# Designing a minibinder for a DUF309 protein

The target is a DUF309 domain-containing protein from a Xanthomonadales bacterium, and the sequence used here may be a single domain of it.

Target sequence: MDHEQLLKAFLGGQLEALDFGHREHVAVGWSLLESHSFDHAVHLFSIGARDLAERAGAGDKFHVTLTRALMHLIAADRLNAPANSCTEYLQSRPPVLKNALAALSPYYSHACLWSKESRSTWVPPDLGPLPARLFQQRMSKADIANHPD

The starting design is a helical minibinder of 71 residues: MKKKKEFREWVRKNEEKVKEVLIENGFSEKESEDMIEKVVKEEADENLFNILYLVLNLSLDDDEEFRKVRI

Predicted starting complex, target first:
Amino acid sequence: MDHEQLLKAFLGGQLEALDFGHREHVAVGWSLLESHSFDHAVHLFSIGARDLAERAGAGDKFHVTLTRALMHLIAADRLNAPANSCTEYLQSRPPVLKNALAALSPYYSHACLWSKESRSTWVPPDLGPLPARLFQQRMSKADIANHPD
Amino acid sequence: MKKKKEFREWVRKNEEKVKEVLIENGFSEKESEDMIEKVVKEEADENLFNILYLVLNLSLDDDEEFRKVRI
């Protein structure tokens, strides 16, 4: 399934958990950032991923902080090393794909990331600011309502 | 449709691999063994189950057998 088809299936609620591993998460996240503001991309990603987990009978496994933090890393990659396509991005083996937890370790301590609070709500990084915050500088009124600040 | 039962059975069959992945991701050997035992015996609370699942899902994305038990 190409990444354009993957995104359409994701937004349409047509993916199954078996078809949506970490690589597909990263692909969808990148693709959403291609066509949406950061806050809208996080919103759509979070709604779709939570819905997929709920349909699989595992809705409680959705991790709010991890989800948004990974989107920050993908957004930073798009700024710092632009790619012409999702395929090109994934082929570069970005840190978020290669080892997502290692990629987050400069920003989140082990205890913070795996707290119950981090799973159920957005918890800001305890070790330092996530790099993609620069994408937040201009937002629509709707985007401001969804912004974590 | 995959379920938590199939995931737990996979963990039980692959305890050594799971322990290695947990250690590589910052859990002590004792913590790793405890997490695995509790999940396999259905004694883990929701948070502990989800931590184990997420670490494995992020680390074993390319593993064909793990892919079959994704939730």
């Amino acid at each position: 399934m190409d990444h354009e088809q993957l995104l359409k299936a994701f937004l349409g609620g047509q993916l199954e958990a078996l078809d949506f591993g970490h690589r597909e998460h990263v692909a969808v996240g990148w693709s959403l950032l291609e066509s949406h503001s950061f806050d809208h991309a996080v919103h759509l990603f979070s709604i779709g991923a939570r819905d997929l987990a709920e349909r699989a009978g595992a809705g409680d496994k959705f991790h709010v902080t991890l989800t948004r933090a990974l989107m920050h890393l993908i957004a930073a990659d798009r700024l710092n090393a632009p790619a012409n396509s999702c395929t090109e991005y994934l082929q570069s083996r970005p840190p978020v794909l290669k080892n997502a937890l290692a990629a987050l370790s400069p920003y989140y301590s082990h205890a913070c990331l795996w707290s119950k609070e981090s799973r159920s709500t957005w918890v800001p990084p305890d070790l330092g600011p996530l790099p993609a915050r620069l994408f937040q500088q201009r937002m629509s009124k709707a985007d401001i309502a969804n912004h974590p600040d | 449709m995959k379920k938590k039962k199939e995931f737990r059975e996979w963990v039980r069959k692959n305890e050594e691999k799971v322990k290695e992945v947990l250690i590589e991701n910052g859990f002590s050997e004792k913590e790793s063994e405890d997490m695995i035992e509790k999940v396999v015996k259905e004694e883990a609370d929701e948070n502990l189950f989800n931590i184990l699942y997420l670490v494995l899902n992020l680390s074993l994305d390319d593993d064909e057998e793990f892919r079959k038990v994704r939730i």

The site combines helices and loops of the target. It includes a stretch from Ala17 to Glu24, another from Ala56 to Leu66 that carries the charged Asp60 and Lys61, and a region containing Leu101, His110, Trp114, Lys116 and Arg119. The binder lays its third helix across this surface.

Every structure and outcome here is computed, not measured, with each effect judged by how a model rates the predicted interface. Mutations are always in the binder. Each candidate is compared with the working design, the most favorable version up to that point, which is initially the starting design.

## Helix 3 near the target's Trp114 and Lys116

The first candidate combines Asn47→Gln with Lys68→Met and is predicted to weaken binding. The binder settles into a different pose. Asn47 rests against the target's Lys116, whereas Gln47 lies by the target's Gly57, and Met68 gives up the glancing contact that Lys68 makes with the target's Leu18. The loss cannot be assigned to either mutation alone.

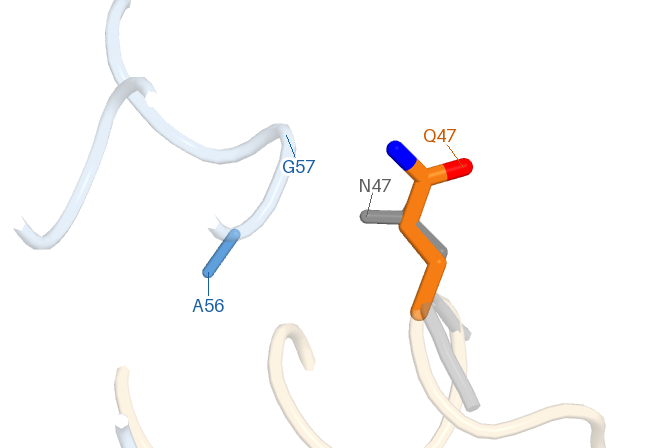
Asn47→Gln near the target's Ala56 and Gly57, with the old binder overlaid on the new pose, the old side chain in gray, the new one in orange and target residues in blue. Here and below, any dashes link polar atoms that lie close in one sampled model; the text follows the consensus of the predictions, so the two can differ.

Asn47→Trp is expected to hurt. With tryptophan in place of the asparagine that touches the target's Lys116, the model cannot place the binder reliably. There are no new contacts to interpret, though a bulky ring may be hard to accommodate here.

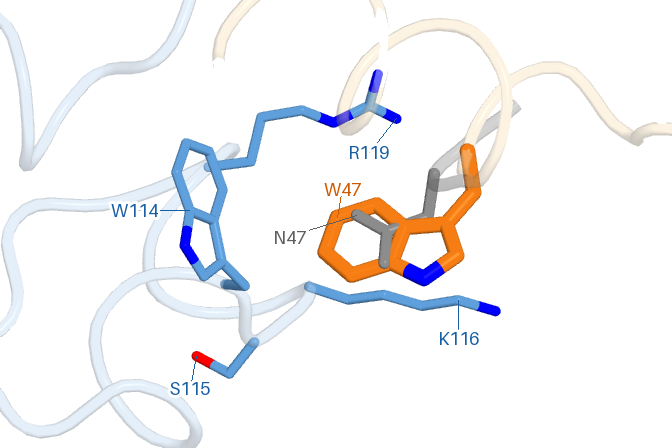
Asn47→Trp beside the target's Trp114, Ser115, Lys116 and Arg119.

Asn47→Asp leaves predicted binding about the same. Aspartate is close to asparagine in size, and its negative charge adds salt bridges to the target's Lys116 and Arg119. Elsewhere, the binder gains some packing, but its Lys4 loses a salt bridge to the target's Asp60, so the changes may cancel. Asn47 stays, and the results so far suggest that this position suits a short polar side chain.

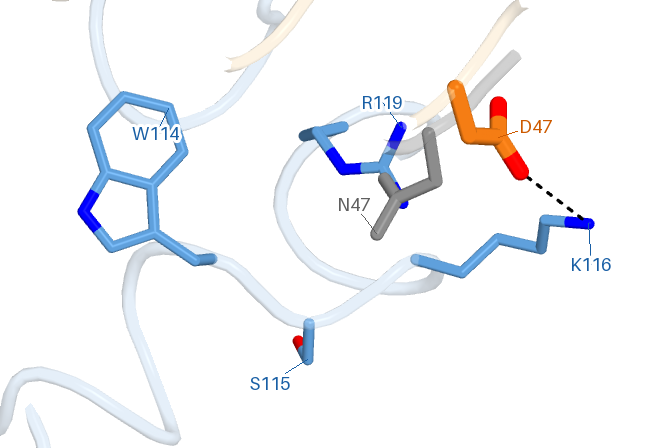
Asn47→Asp with the target's Trp114, Ser115, Lys116 and Arg119.

Together, Ile51→Thr and Glu64→Pro give a predicted gain. Threonine keeps isoleucine's contact with the target's Trp114 and adds a hydrogen bond to its Arg119, while the binder's Asn47 gains a hydrogen bond to the Trp114 backbone. With both a methyl and a hydroxyl group, threonine plausibly suits a spot between an aromatic ring and a charged group. Position 64, in helix 4, has no lasting contact with the target as either residue, but proline could affect the local backbone, so the credit belongs to the pair. Both mutations enter the working design.

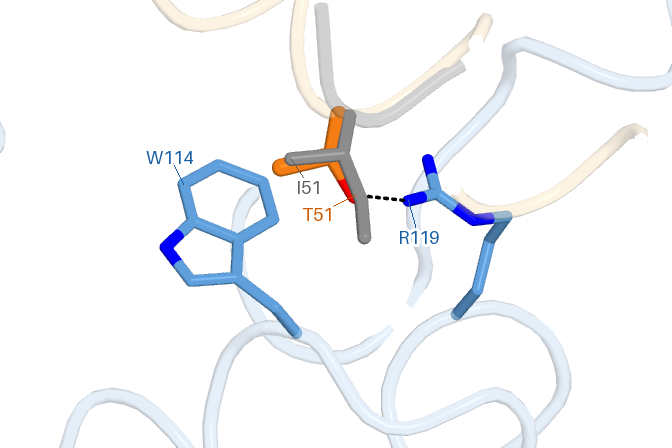
Ile51→Thr between the target's Trp114 and Arg119.

## The margins and the binder's tail

Asp62→Glu makes little difference to predicted binding. Asp62, in the loop after helix 3, forms no persistent contact, while the longer glutamate reaches the target's Arg93 to make a salt bridge. Exposed ion pairs often contribute little because water already solvates both partners well, which may be the case here. The mutation is not kept.

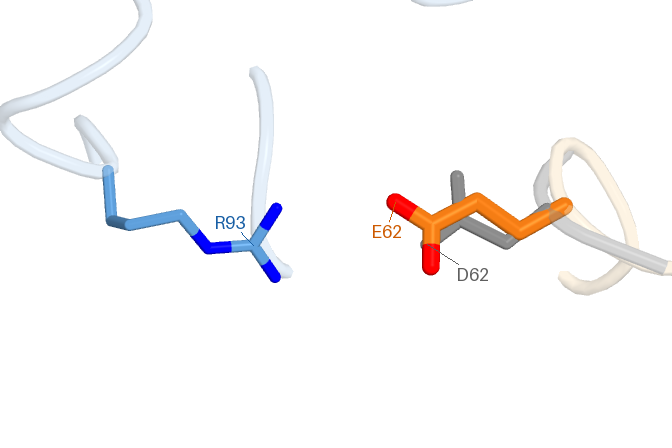
Asp62→Glu and the target's Arg93.

The pairing of Tyr53→Phe with Arg70→Lys is predicted to diminish binding. Phe53 lies against the target's Lys61 just as tyrosine does. The tail changes more: Arg70 contacts the target's Ala17, Leu18, Phe20 and Gly21 and hydrogen-bonds to the Leu18 backbone, whereas Lys70 only grazes Gly21. The backbone of the binder's Ile71 also loses its hydrogen bond to the target's Lys61. These contacts point toward position 70, although this candidate cannot separate the two mutations.

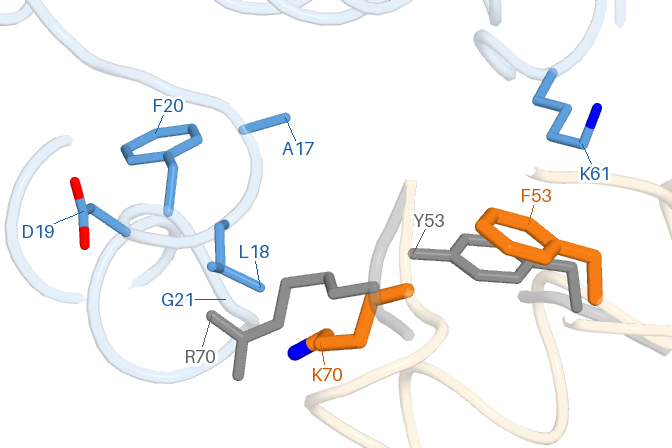
Arg70→Lys and Tyr53→Phe, with the target's Ala17 to Gly21 and Lys61.

Glu31→Thr is predicted to strengthen binding. Neither residue at this helix 2 position keeps up any contact with the target, so the interface offers no explanation. An indirect effect on the binder's fold or charge is possible. Thr31 joins Thr51 and Pro64 in the working design.

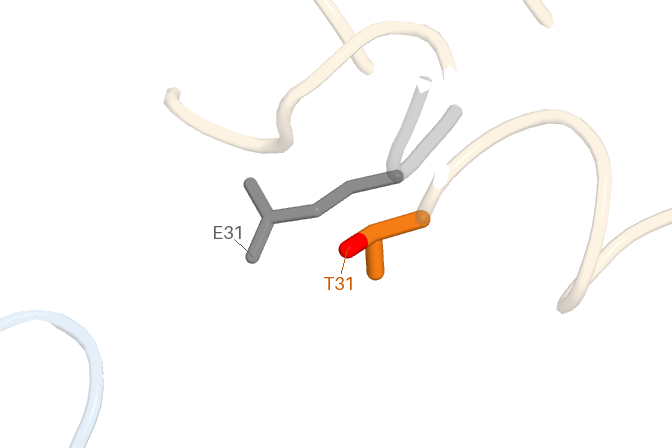
Glu31→Thr, with no target residue near enough to be drawn.

On this updated background, Asp62→Glu again leaves predicted binding essentially unchanged. Glutamate once more forms the salt bridge to the target's Arg93 that aspartate lacks. A new contact need not improve a design, and Asp62 remains.

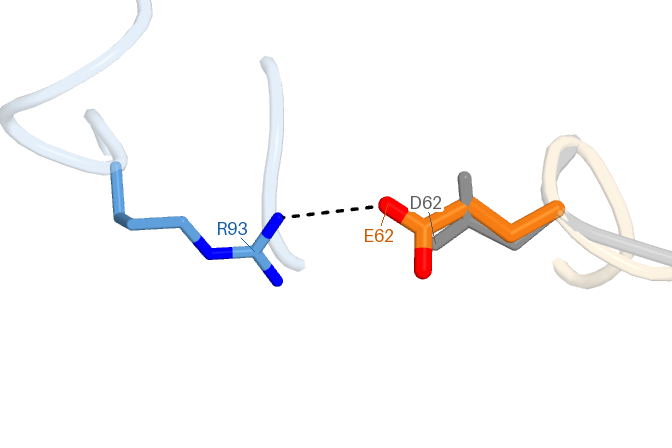
Asp62→Glu in the Thr31 background, with the target's Arg93.

## Around the target's His63, Asp60 and His22

Leu54→Tyr brings a predicted loss. Leucine, in helix 3, sits against the target's His63 and Trp114. Tyrosine retains these contacts, extends to the target's Lys61 and Leu66, and hydrogen-bonds to the backbone of Lys61 and His63. However, the binder's Asn50 no longer packs against the target's Asp60, and the Ile71 backbone hydrogen bond disappears. The larger ring seems to make its contacts at its neighbors' expense.

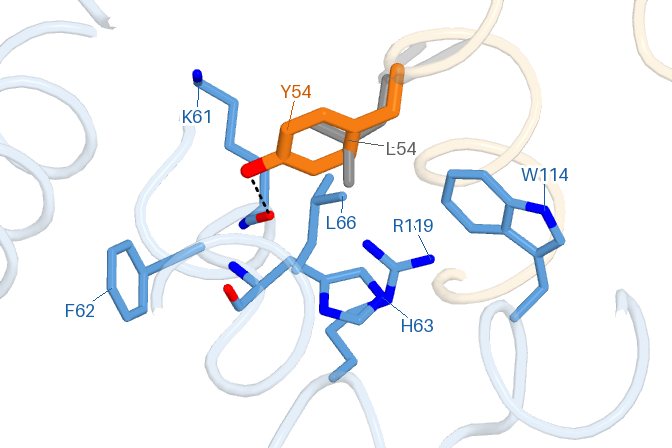
Leu54→Tyr among the target's Lys61, His63, Leu66 and Trp114.

Lys4→Glu is expected to be roughly neutral. Lys4, in helix 1, touches the target's Ala58 and forms a salt bridge with its Asp60. Glutamate faces Asp60 with a matching negative charge but pairs with the target's Lys61 instead. The binder's Asn50 gains a hydrogen bond to Lys61, while the tail loses some contacts. Because this target loop carries both charges, it can apparently partner either one. Lys4 is retained.

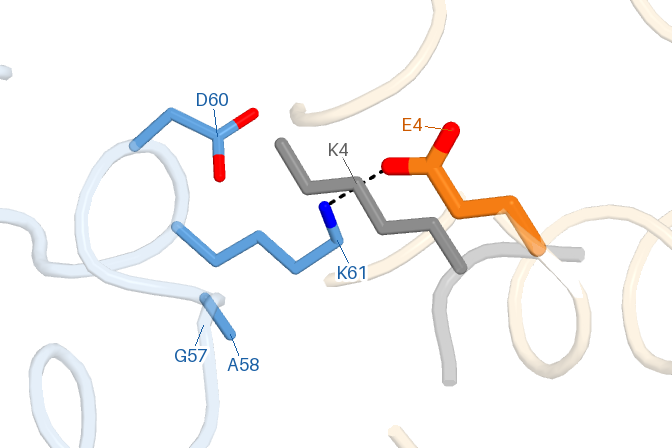
Lys4→Glu beside the target's Gly57, Ala58, Asp60 and Lys61.

Asp61→Pro is predicted to weaken binding greatly. In the loop after helix 3, the binder's Asp61 accepts hydrogen bonds from the backbone of the target's His22 and Arg23. Proline still touches His22 but cannot make those bonds. Aspartate is well suited to capping exposed backbone NH groups near the start of a helix, and that role appears to outweigh any repulsion from the target's nearby Glu24. Proline's rigidity may also strain the loop.

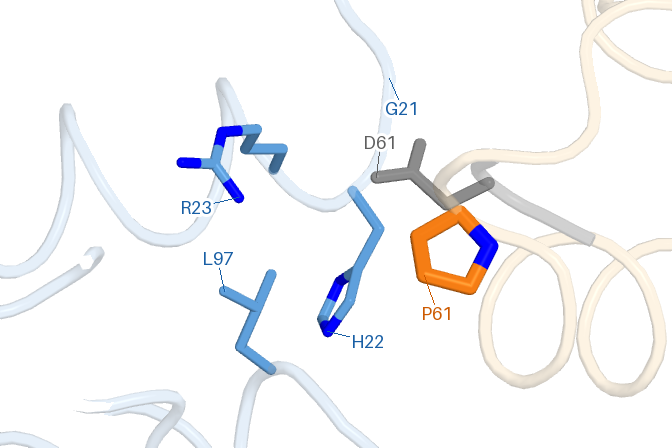
Asp61→Pro next to the target's Gly21, His22 and Arg23.

A candidate carrying Tyr53→Trp and Leu54→Val is expected to hurt binding. Trp53 preserves the contact with the target's Lys61, but the shorter Val54 reaches only Trp114 and loses His63. Some packing appears elsewhere, while the binder's Asn47 and Thr51 lose hydrogen bonds to the target's Arg119. Either mutation could be responsible. Taken with the tyrosine result, this is consistent with leucine being a good size for position 54.

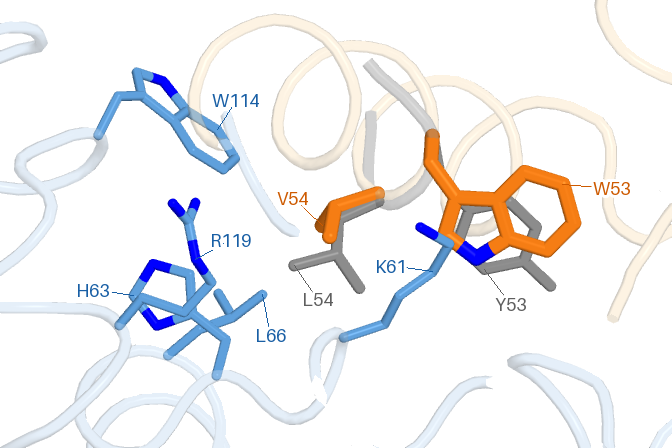
Leu54→Val and Tyr53→Trp, with the target's Lys61, His63, Trp114 and Arg119.

## The faces toward the target's Leu101, Leu18 and Lys61

Leu58→His produces a large predicted loss. The binder's Leu58 nestles against the target's His22 and Leu101. Histidine touches both and even adds a hydrogen bond to His22, while contacts around the target's Lys61 rearrange and the Ile71 backbone hydrogen bond is lost. A flat, polar ring is probably a poor substitute for leucine in this largely nonpolar spot.

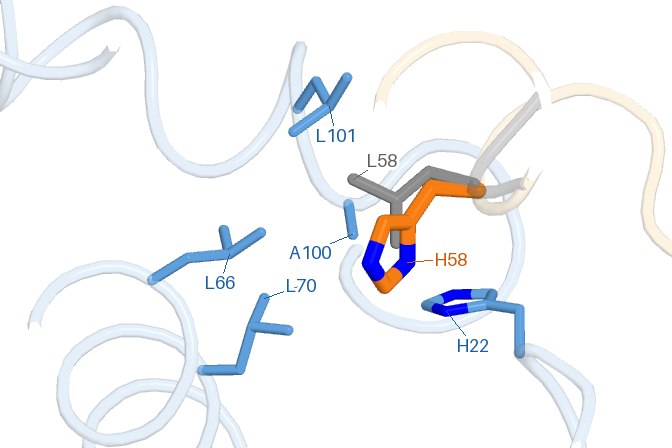
Leu58→His among the target's His22, Leu66, Ala100 and Leu101.

Arg70→Lys on its own is predicted to diminish binding sharply. Arginine lies along the target's Ala17, Leu18 and Gly21 and hydrogen-bonds to the Leu18 backbone. Lysine merely brushes Leu18 and Gly21, and the neighboring Ile71 again loses its backbone hydrogen bond. Since the positive charge is preserved, the likely requirement is arginine's broad guanidinium group, which can both lie flat on a surface and donate hydrogen bonds.

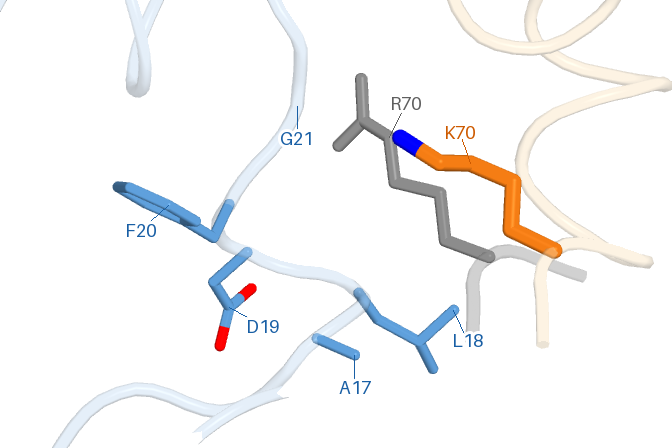
Arg70→Lys along the target's Ala17, Leu18, Asp19, Phe20 and Gly21.

For Glu46→Lys, the prediction is weaker binding. The binder's Glu46 touches the target's Asp60 even though both are negative. Lysine keeps the contact and removes that apparent repulsion, but forms no salt bridge. The contacts do not account for the loss, a reminder that pairing opposite charges by eye is unreliable.

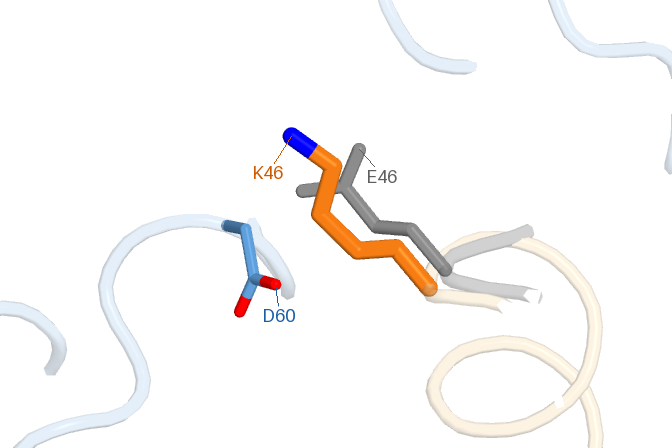
Glu46→Lys beside the target's Asp60.

Leu58→Ser is expected to hurt severely. Where leucine fills the space by the target's His22 and Leu101, the small, polar serine leaves the model without a trustworthy binding pose. Along with the histidine result, this suggests that position 58 needs hydrophobic bulk.

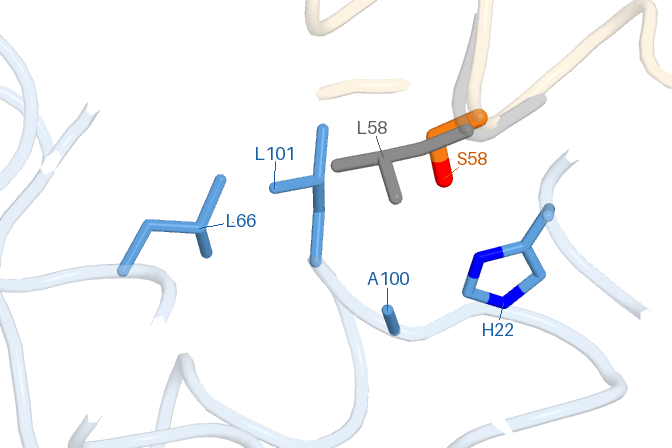
Leu58→Ser with the target's His22, Leu66, Ala100 and Leu101.

Asn50→Trp is predicted to boost binding. Asn50 touches the target's Asp60 and Lys61 and hydrogen-bonds to both the side chain and backbone of Asp60. Tryptophan gives up those bonds and spreads over the target's Ala58, Asp60 and Lys61. Meanwhile, the binder's Lys4 loses its contacts with Ala58 and Asp60, and Glu46 no longer packs against Asp60. Covering the loop with a broad ring is apparently worth more than these polar interactions. Trp50 is carried forward.

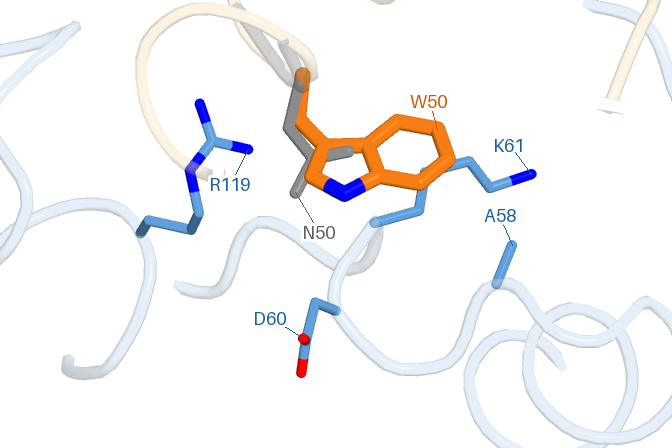
Asn50→Trp against the target's Ala58, Asp60 and Lys61, with Arg119 also shown.

## The whole interface

The best design overall carries Glu31→Thr, Asn50→Trp, Ile51→Thr and Glu64→Pro. Its interface is modelled with confidence, and it is predicted to bind far better than the starting design.

Final sequence: MKKKKEFREWVRKNEEKVKEVLIENGFSEKTSEDMIEKVVKEEADENLFWTLYLVLNLSLDDDPEFRKVRI

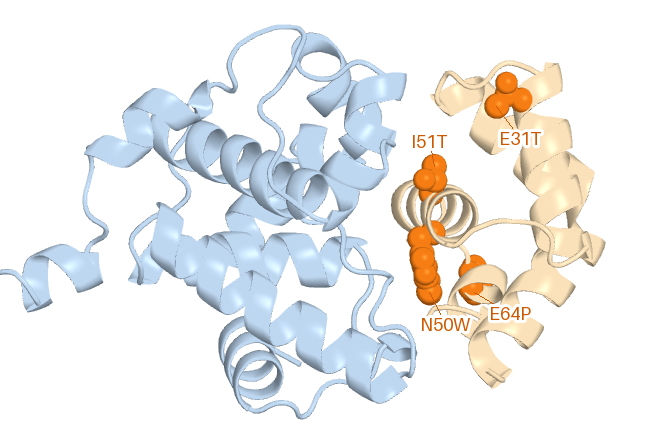
The final complex, with the target in pale blue, the binder in pale orange and the side chains that differ from the start as orange spheres.

The predictions favor a hydrophobic face on the binder's helix 3: leucine at 58 against the target's His22 and Leu101, leucine at 54 against His63 and Trp114, and tryptophan at 50 over the Asp60 loop. Beside this face, they favor a short polar residue at 47. Threonine at 51 keeps contact with the target's Trp114, though its predicted benefit is seen only together with Pro64. Thr31 is favored for reasons the contacts do not reveal.

Beyond that helix, the predictions favor side chains that hydrogen-bond to the target's backbone: aspartate at 61 for His22 and Arg23, and arginine at 70 for Leu18. They argue most strongly against polar replacements at 58, proline at 61 and lysine at 70, and also against tryptophan at 47, tyrosine at 54 and lysine at 46. New salt bridges from positions 4, 47 and 62 bring no clear predicted benefit, so close fit and backbone hydrogen bonds appear to matter more on this target than added charge pairs.